Designing a minibinder against PqiC

The target is PqiC, a membrane integrity-associated transporter subunit from Rhodocyclales. The site comprises an exposed strand and the helix beside it.

Target sequence: MLHRTHLLLATALLTSACASSPPSQFYLLETAPATATFSAASTTAPRLGIGAIVLPDYLNRPQIVLRDHGGRLLLRERERWAEPLEDGVRRTLGENLGQLLGAGQVVQLPAPPGITADRRLHLEIIRFDASTANEVWLHARWNIQTGATASSLHEQRIRIDTNNTDTGATIHAMNAALYELSQQIAASLDSGHYHSVTK

Starting binder: MVENLRAQLRALIPQIEDPEERREAEERAREALERAREIEAEGRYGEDLTIELPRSPEYNLKITLRLDLDEDGRVILRGENEFKRR

The two are predicted to dock like this:
Amino acid sequence: MLHRTHLLLATALLTSACASSPPSQFYLLETAPATATFSAASTTAPRLGIGAIVLPDYLNRPQIVLRDHGGRLLLRERERWAEPLEDGVRRTLGENLGQLLGAGQVVQLPAPPGITADRRLHLEIIRFDASTANEVWLHARWNIQTGATASSLHEQRIRIDTNNTDTGATIHAMNAALYELSQQIAASLDSGHYHSVTK
Amino acid sequence: MVENLRAQLRALIPQIEDPEERREAEERAREALERAREIEAEGRYGEDLTIELPRSPEYNLKITLRLDLDEDGRVILRGENEFKRR
Repeated sequence: MLHRTHLLLATALLTSACASSPPSQFYLLETAPATATFSAASTTAPRLGIGAIVLPDYLNRPQIVLRDHGGRLLLRERERWAEPLEDGVRRTLGENLGQLLGAGQVVQLPAPPGITADRRLHLEIIRFDASTANEVWLHARWNIQTGATASSLHEQRIRIDTNNTDTGATIHAMNAALYELSQQIAASLDSGHYHSVTK
Repeated sequence: MVENLRAQLRALIPQIEDPEERREAEERAREALERAREIEAEGRYGEDLTIELPRSPEYNLKITLRLDLDEDGRVILRGENEFKRR
């Protein structure tokens, strides 16, 4: 029965036509190793609260961004954040500051019942990306609010040279940049507050 | 400026493993802190203070600090940290 044999062969060919796209790769920011520089925390020290972090709109996307020359952005469609970047920054910063300041000295806001934050971090990220020039940039501004008083505004630019634009190397350098920013924020907590312009 | 630079140097210099590099970094730190005090005391806006130190076996760190005024006329401390491969 040649007709039945041809029908069975045609049916088999139709069922084998399923193809899948190459899978996306998903990435997270990660905290620094536990052996980072750490001052012994006092349990009487004021607790730092971390609120929402202001991120620029070009980073409000799932794709990992690569900056090219002339303001061009390359969106790597198969290289994605596993969570919104703002959440990753918030989590990683909180973990870094917890290592630097001590367990129980940092809380994400809104705080759990019965937990208060005596100081509040106001953080704006201006740039956080890799470029085709083999570097990672983190540009941020922040101040610390204690009650009604705000510290002077701090502005920090962090550049880390990389050997390439590989996503793994990019994430590693982004983690290092966040750790450096965390150290700067921690250091600013030791300072007095600057509230007015110099006359 | 002085307090920010002092805090960074307190974190960095003890991590330098080579004794000769650490001693040289301590000398650079004293000079940089003296310049920072002068800039801050005299209110010299727009003047860069720069110091270069080893950060790790892989990276040198260049720290640049400047006292400036923001768009609202408030005093702001601007910093730039560059991690360059050795």

The binder's third strand pairs with the target strand, L153 to D161, while its first helix meets the target helix around Q184 and A187. Residues numbered above 86 are the target's, and the rest are the binder's unless stated. Every structure and binding outcome here is computed, not measured. Each variant is built on the incumbent, the best design so far, and compared with it.

1. Will E71→Q + E82→K let the binder engage the target more strongly? No, far less strongly, the prediction says. E71 gives up its salt bridge to R141. On the pairing strand, E82's salt bridge to R159 gives way to a lysine lying against that same positive residue. Lost attraction and added repulsion probably both cost something.

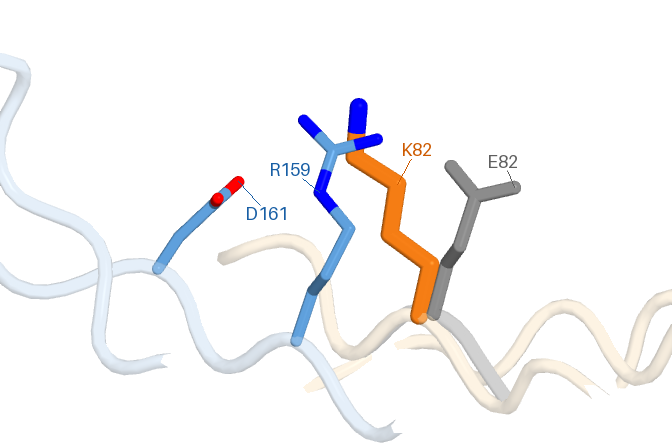
E82→K is shown with target R159 and D161, with the old side chain gray, the new one orange and target residues blue. Dashes in these pictures mark polar contacts in a single prediction; a bond that most other predictions lack is treated as absent in the text.

2. What's the predicted binding outcome of N4→S + G79→P? A large reduction, and the binder can no longer be placed reliably. N4, in the first helix, only grazes Q184, but G79 makes backbone hydrogen bonds with E155 and R157. Proline lacks a backbone NH and distorts strands, so it is the likelier cause.

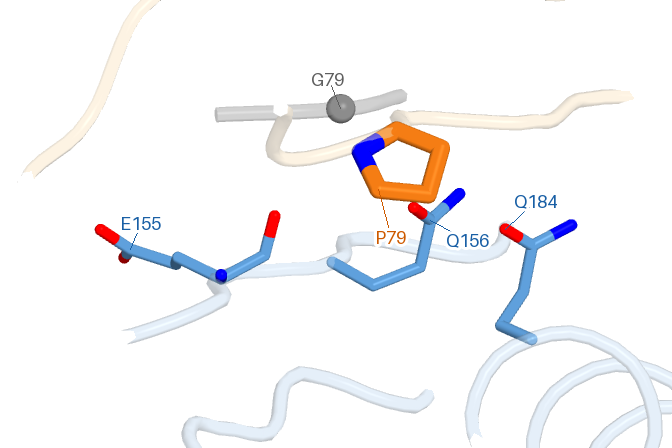
G79→P, overlaid on the earlier design's pose, is shown with target E155, Q156 and Q184.

3. Is the L69→I + K84→R variant predicted to be the better binder? No, it is predicted comparable. Position 69, in the second strand, stays clear of the target with either residue. Arginine at 84 keeps a positive charge near R159, so the interface chemistry hardly changes.

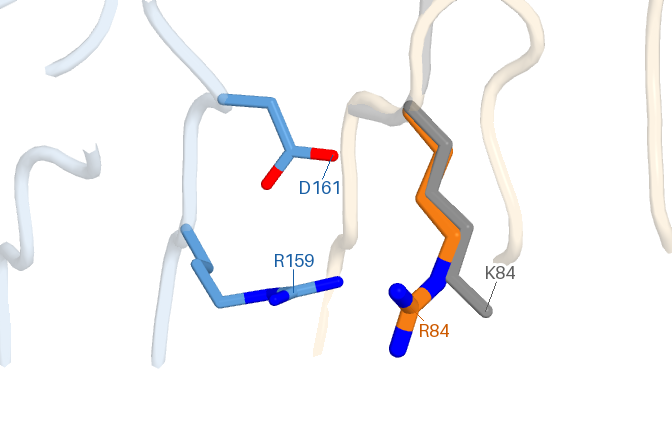
K84→R is shown with target R159 and D161.

4. Good or bad for predicted binding: Q8→I + F83→R? Very bad. In the first helix, I8 still touches Q184 but loses glutamine's hydrogen bond. F83 rests against I158, I160 and E180; arginine gains a salt bridge to E180 but drops the I158 contact and the backbone bonds to R159 and D161. Y59 also lets go of I160 and D161. A charged side chain seems poorly suited to this largely hydrophobic patch.

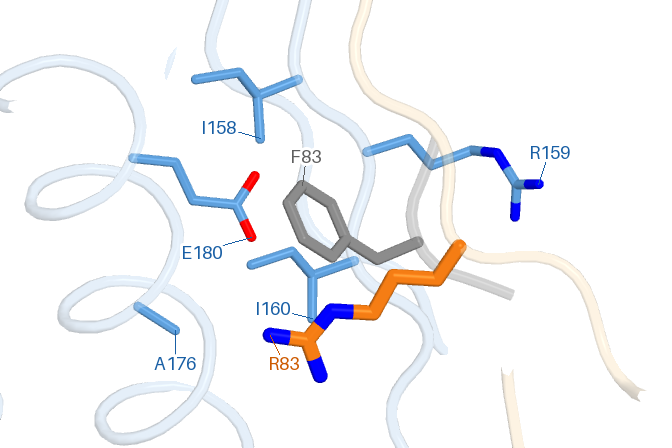
F83→R is shown with target I158, R159, I160 and E180.

5. Would G79→Q + E80→Q make a stronger or a weaker candidate for binding? Stronger, by the prediction, and it becomes the incumbent. Q79 keeps the backbone pairing and adds a side chain that lies against Q156 and hydrogen-bonds to Q184, linking the target's strand and helix. Q80 touches R157 as glutamate did. Elsewhere, R55 gains a hydrogen bond to Q183, and N81 meets I158. The new reach of Q79 is a plausible reason, though neither mutation is tested alone.

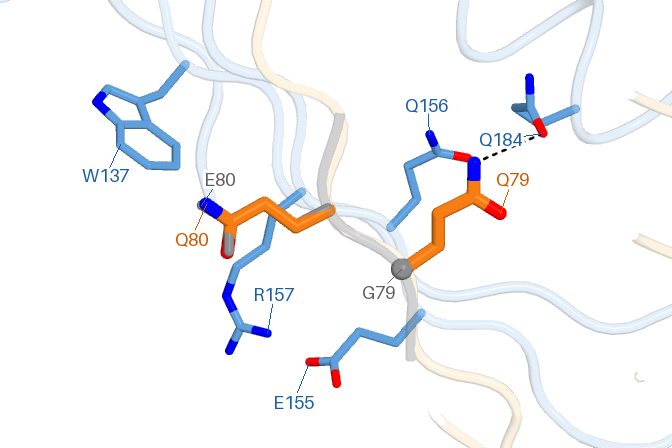
G79→Q + E80→Q is shown with target E155, Q156, R157 and Q184.

6. Should we expect L12→E + Q79→V to boost binding? No, expect a decline. L12, in the first helix, only skims Q183, while E12 brings a negative charge near E180. V79 retains its backbone bonds and the Q156 contact but cannot hydrogen-bond to Q184. R55 also loses E180 and Q183. Repulsion, lost polar contacts or both may be responsible.

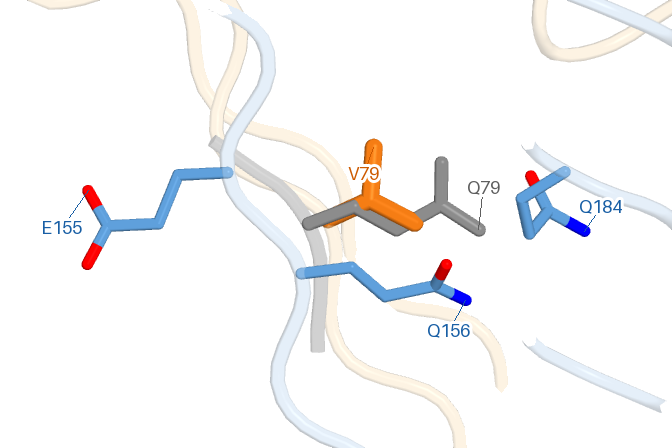
Q79→V is shown with target E155, Q156 and Q184.

7. Will A41→E + Q80→F let the binder engage the target more strongly? Yes, according to the prediction, and both mutations carry forward. Position 41, in the second helix, is off the interface before and after. Where Q80 touches only R157, F80 spreads across W137, R157 and R159. An aromatic ring suits tryptophan and the flat, charged ends of arginines, which probably explains the gain.

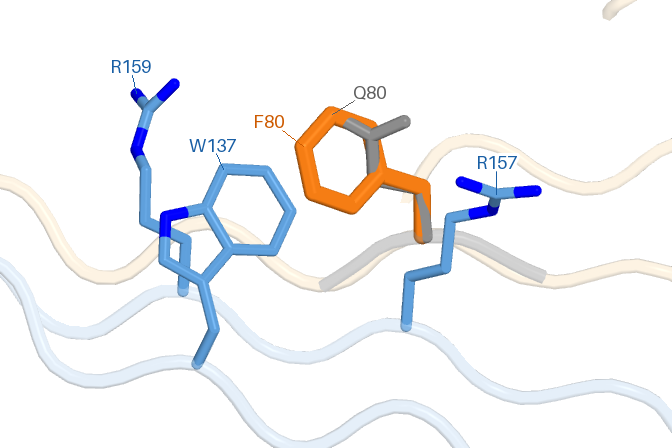
Q80→F is shown with target W137, R157 and R159.

8. What's the computed binding outcome of Y59→L + V75→M? A reduction. From the second strand, Y59 leans on I160 and hydrogen-bonds to the backbone of D161; the shorter leucine, with no hydroxyl, does neither. N81 also loses its bond to E180. Position 75 just brushes S152 and L153 either way, so removing the tyrosine looks the more costly change.

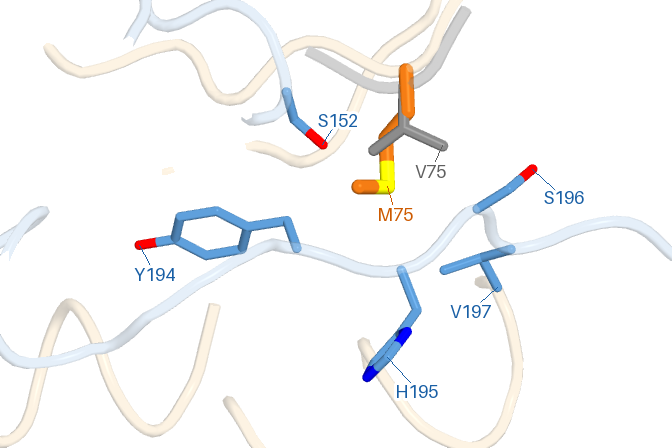
V75→M is shown with target S152 and residues Y194 to V197.

9. Is the I76→Q + N81→Q variant predicted to be the better binder? No, it is predicted far worse, with no dependable placement on the target. I76 lies against L153 and E155. N81 hydrogen-bonds to Q156 and E180 while its backbone pairs with R157 and R159. Glutamine makes the first position polar and lengthens the second, and either change could unsettle the strand.

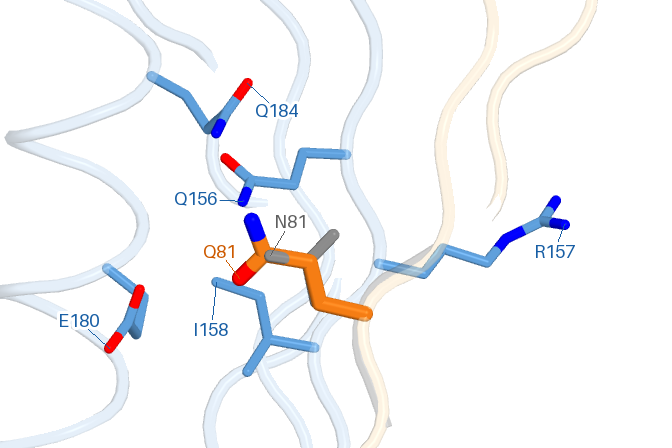
N81→Q is shown with target Q156, R157, I158, E180 and Q184.

10. Good or bad for predicted binding: I76→L + L77→F? Neither, so the incumbent stays. L76 keeps the contact with L153 but not E155. F77 preserves leucine's backbone pairing and H154 contact, and also reaches S152. This end of the strand appears to tolerate hydrophobic swaps without rewarding them.

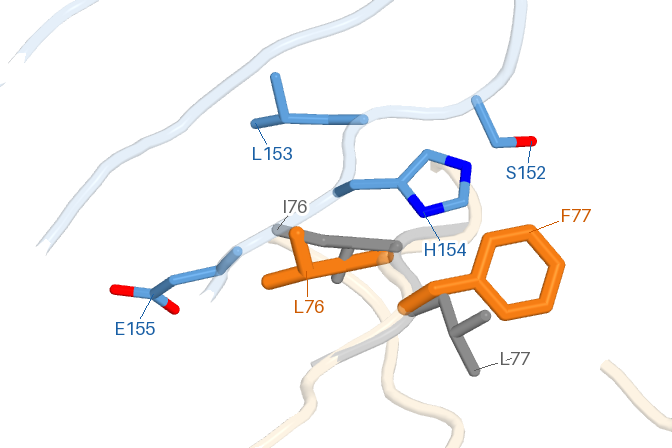
I76→L + L77→F is shown with target S152, L153, H154 and E155.

11. Would Q79→V + F80→S make a stronger or a weaker candidate for binding? Much weaker, the prediction suggests. V79 holds only its backbone bonds, losing Q156 and Q184. S80 scarcely reaches R157 and leaves W137 and R159 uncovered. The binder shifts, and A7 parts from A187. Backbone pairing at 79 seems unable to make up for the missing side-chain contacts.

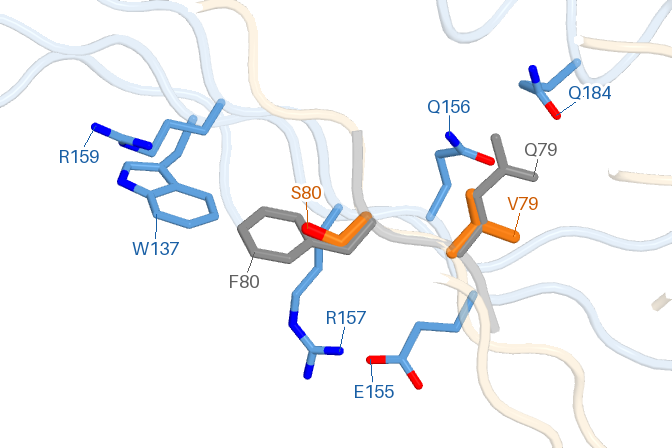
Q79→V + F80→S is shown with target W137, Q156, R157, R159 and Q184.

12. Should we expect R55→K + V75→Q to boost binding? No, a decline is predicted. In the first strand, K55 reproduces arginine's salt bridge to E180 and hydrogen bond to Q183, and position 75 remains marginal. Small losses appear elsewhere, including N81's bond to Q156, but the contacts at the mutated positions do not explain the result.

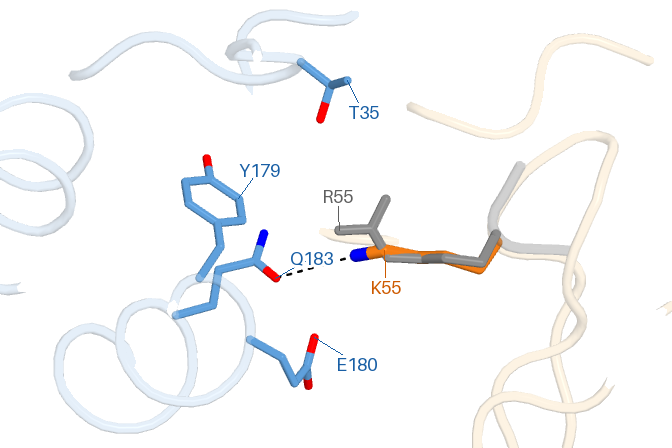
R55→K is shown with target T35, Y179, E180 and Q183.

13. Will R78→Q + F83→S let the binder engage the target more strongly? No, less strongly, as modelled. On the pairing strand, Q78 trades a salt bridge with E155 for a hydrogen bond. S83 still touches I160 but loses I158, E180 and the backbone bond to D161, and Y59 comes away from I160. Serine is probably too small for this patch, though the lost charge pair may also count.

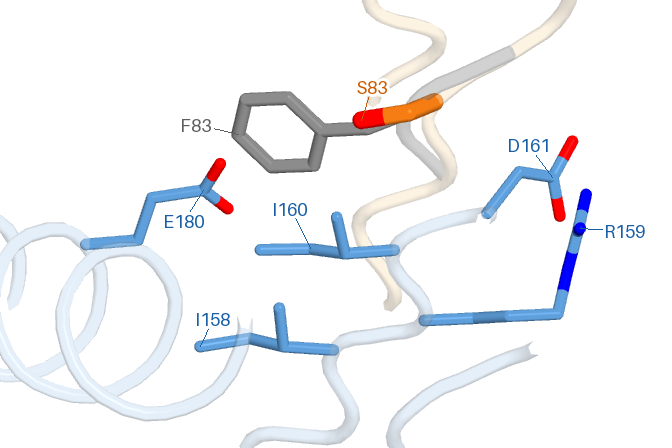
F83→S is shown with target I158, R159, I160, D161 and E180.

14. What's the predicted binding outcome of Q8→R + F83→M? A reduction. R8 keeps a hydrogen bond to Q184 and adds a salt bridge to E180 and contact with Q183. M83 preserves the backbone pairing and touches I160 and E180, but misses I158. N81 loses its bonds to Q156 and E180. Methionine may fill the patch less well than a ring, or R8 may disturb the polar network around N81.

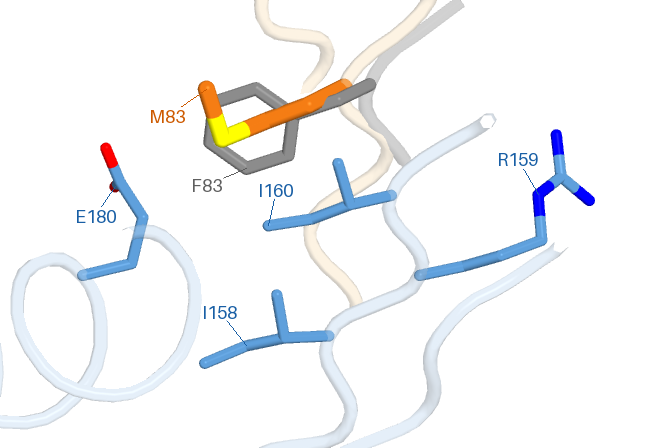
F83→M is shown with target I158, R159, I160 and E180.

15. Is the R55→Y + K84→Q variant predicted to be the better binder? No, the two are predicted comparable. Y55 abandons arginine's links to E180 and Q183. Q84, like lysine, only grazes R159 and D161, while R85 gains contact with D161. The R55 salt bridge therefore seems dispensable, unless removing the charge at 84 offsets its loss.

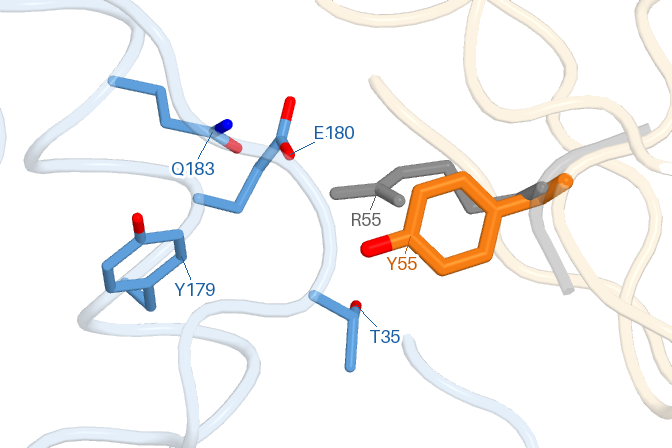
R55→Y is shown with target T35, Y179, E180 and Q183.

16. Good or bad for predicted binding: N4→R + F80→Y? Very bad. Where N4 makes only glancing contact, R4 hydrogen-bonds to H154 and Q156. Y80 covers W137, R157 and R159 as phenylalanine does. Nearby, L77 loses its backbone bond to L153, and I76 leaves E155. The long arginine may loosen that end of the strand, but the contacts do not account for so large a drop or clear the added hydroxyl.

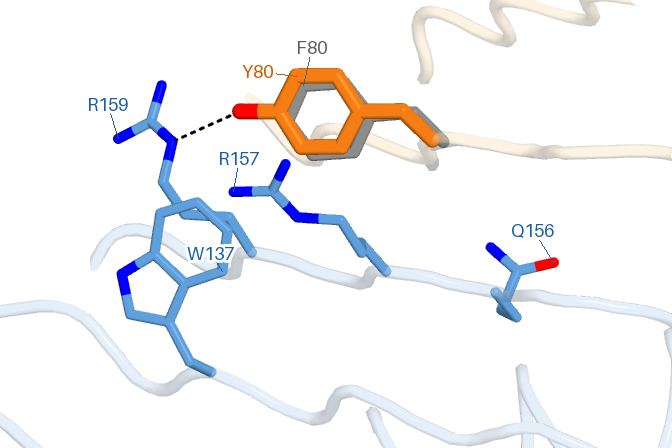
F80→Y is shown with target W137, Q156, R157 and R159.

17. Would N4→H + S56→D make a stronger or a weaker candidate for binding? Stronger, by the prediction, and it replaces the incumbent. H4 turns asparagine's glancing touch into a hydrogen bond with Q184 and close contact with Q184, A187 and S188. Q79 also gains a hydrogen bond to Q156. Position 56, in the first strand, stays off the target, so the compact polar ring settling against the target helix is the likelier source of the gain.

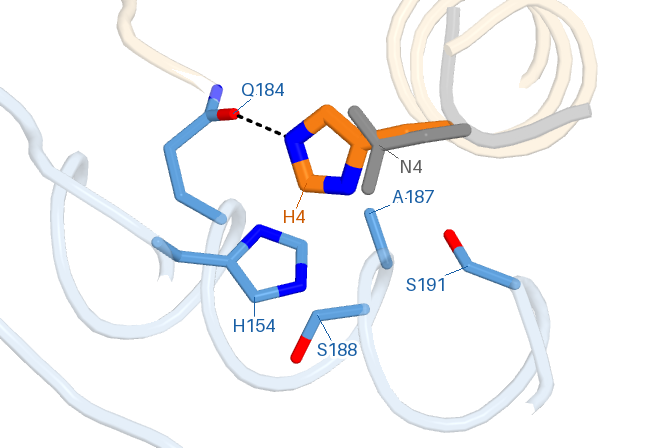
N4→H is shown with target H154, Q184, A187, S188 and S191.

The best design overall carries N4→H + A41→E + S56→D + G79→Q + E80→F. It is predicted to bind far better than the start, with a confidently modelled interface.

Final binder: MVEHLRAQLRALIPQIEDPEERREAEERAREALERAREIEEEGRYGEDLTIELPRDPEYNLKITLRLDLDEDGRVILRQFNEFKRR

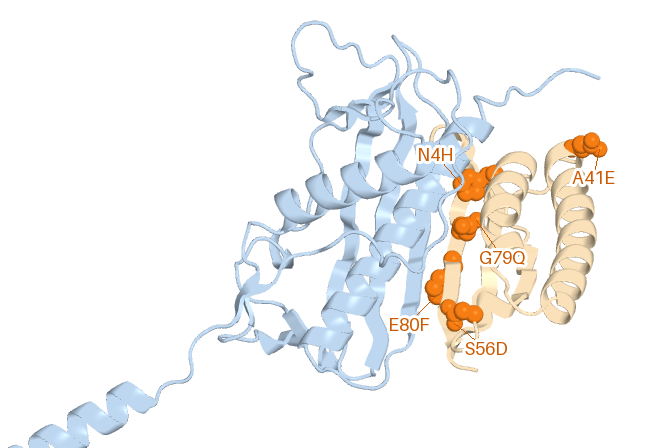
The final complex is shown with the target pale blue, the binder pale orange and side chains that differ from the start as orange spheres.

The predictions favor a binder whose strand, from 77 to 83, pairs without interruption along target L153 to D161. On that strand they favor glutamine at 79 to reach Q156 and Q184, phenylalanine at 80 over W137, R157 and R159, and phenylalanine at 83 against I158 and I160, supported by Y59. They also favor keeping a hydrophobic residue at 76, asparagine at 81 for Q156 and E180, and the complementary charges of R78 facing E155 and E82 facing R159. Against the target helix, H4 and Q8 supply hydrogen bonds to Q184. Positions 55, 77 and 84 tolerate some substitutions.

The predictions argue against proline in the pairing strand, small or charged replacements for F83, a small residue at 80, the long arginine at 4, and introducing like charges beside R159 or E180. Because every variant pairs its mutations, each of these preferences is an inference.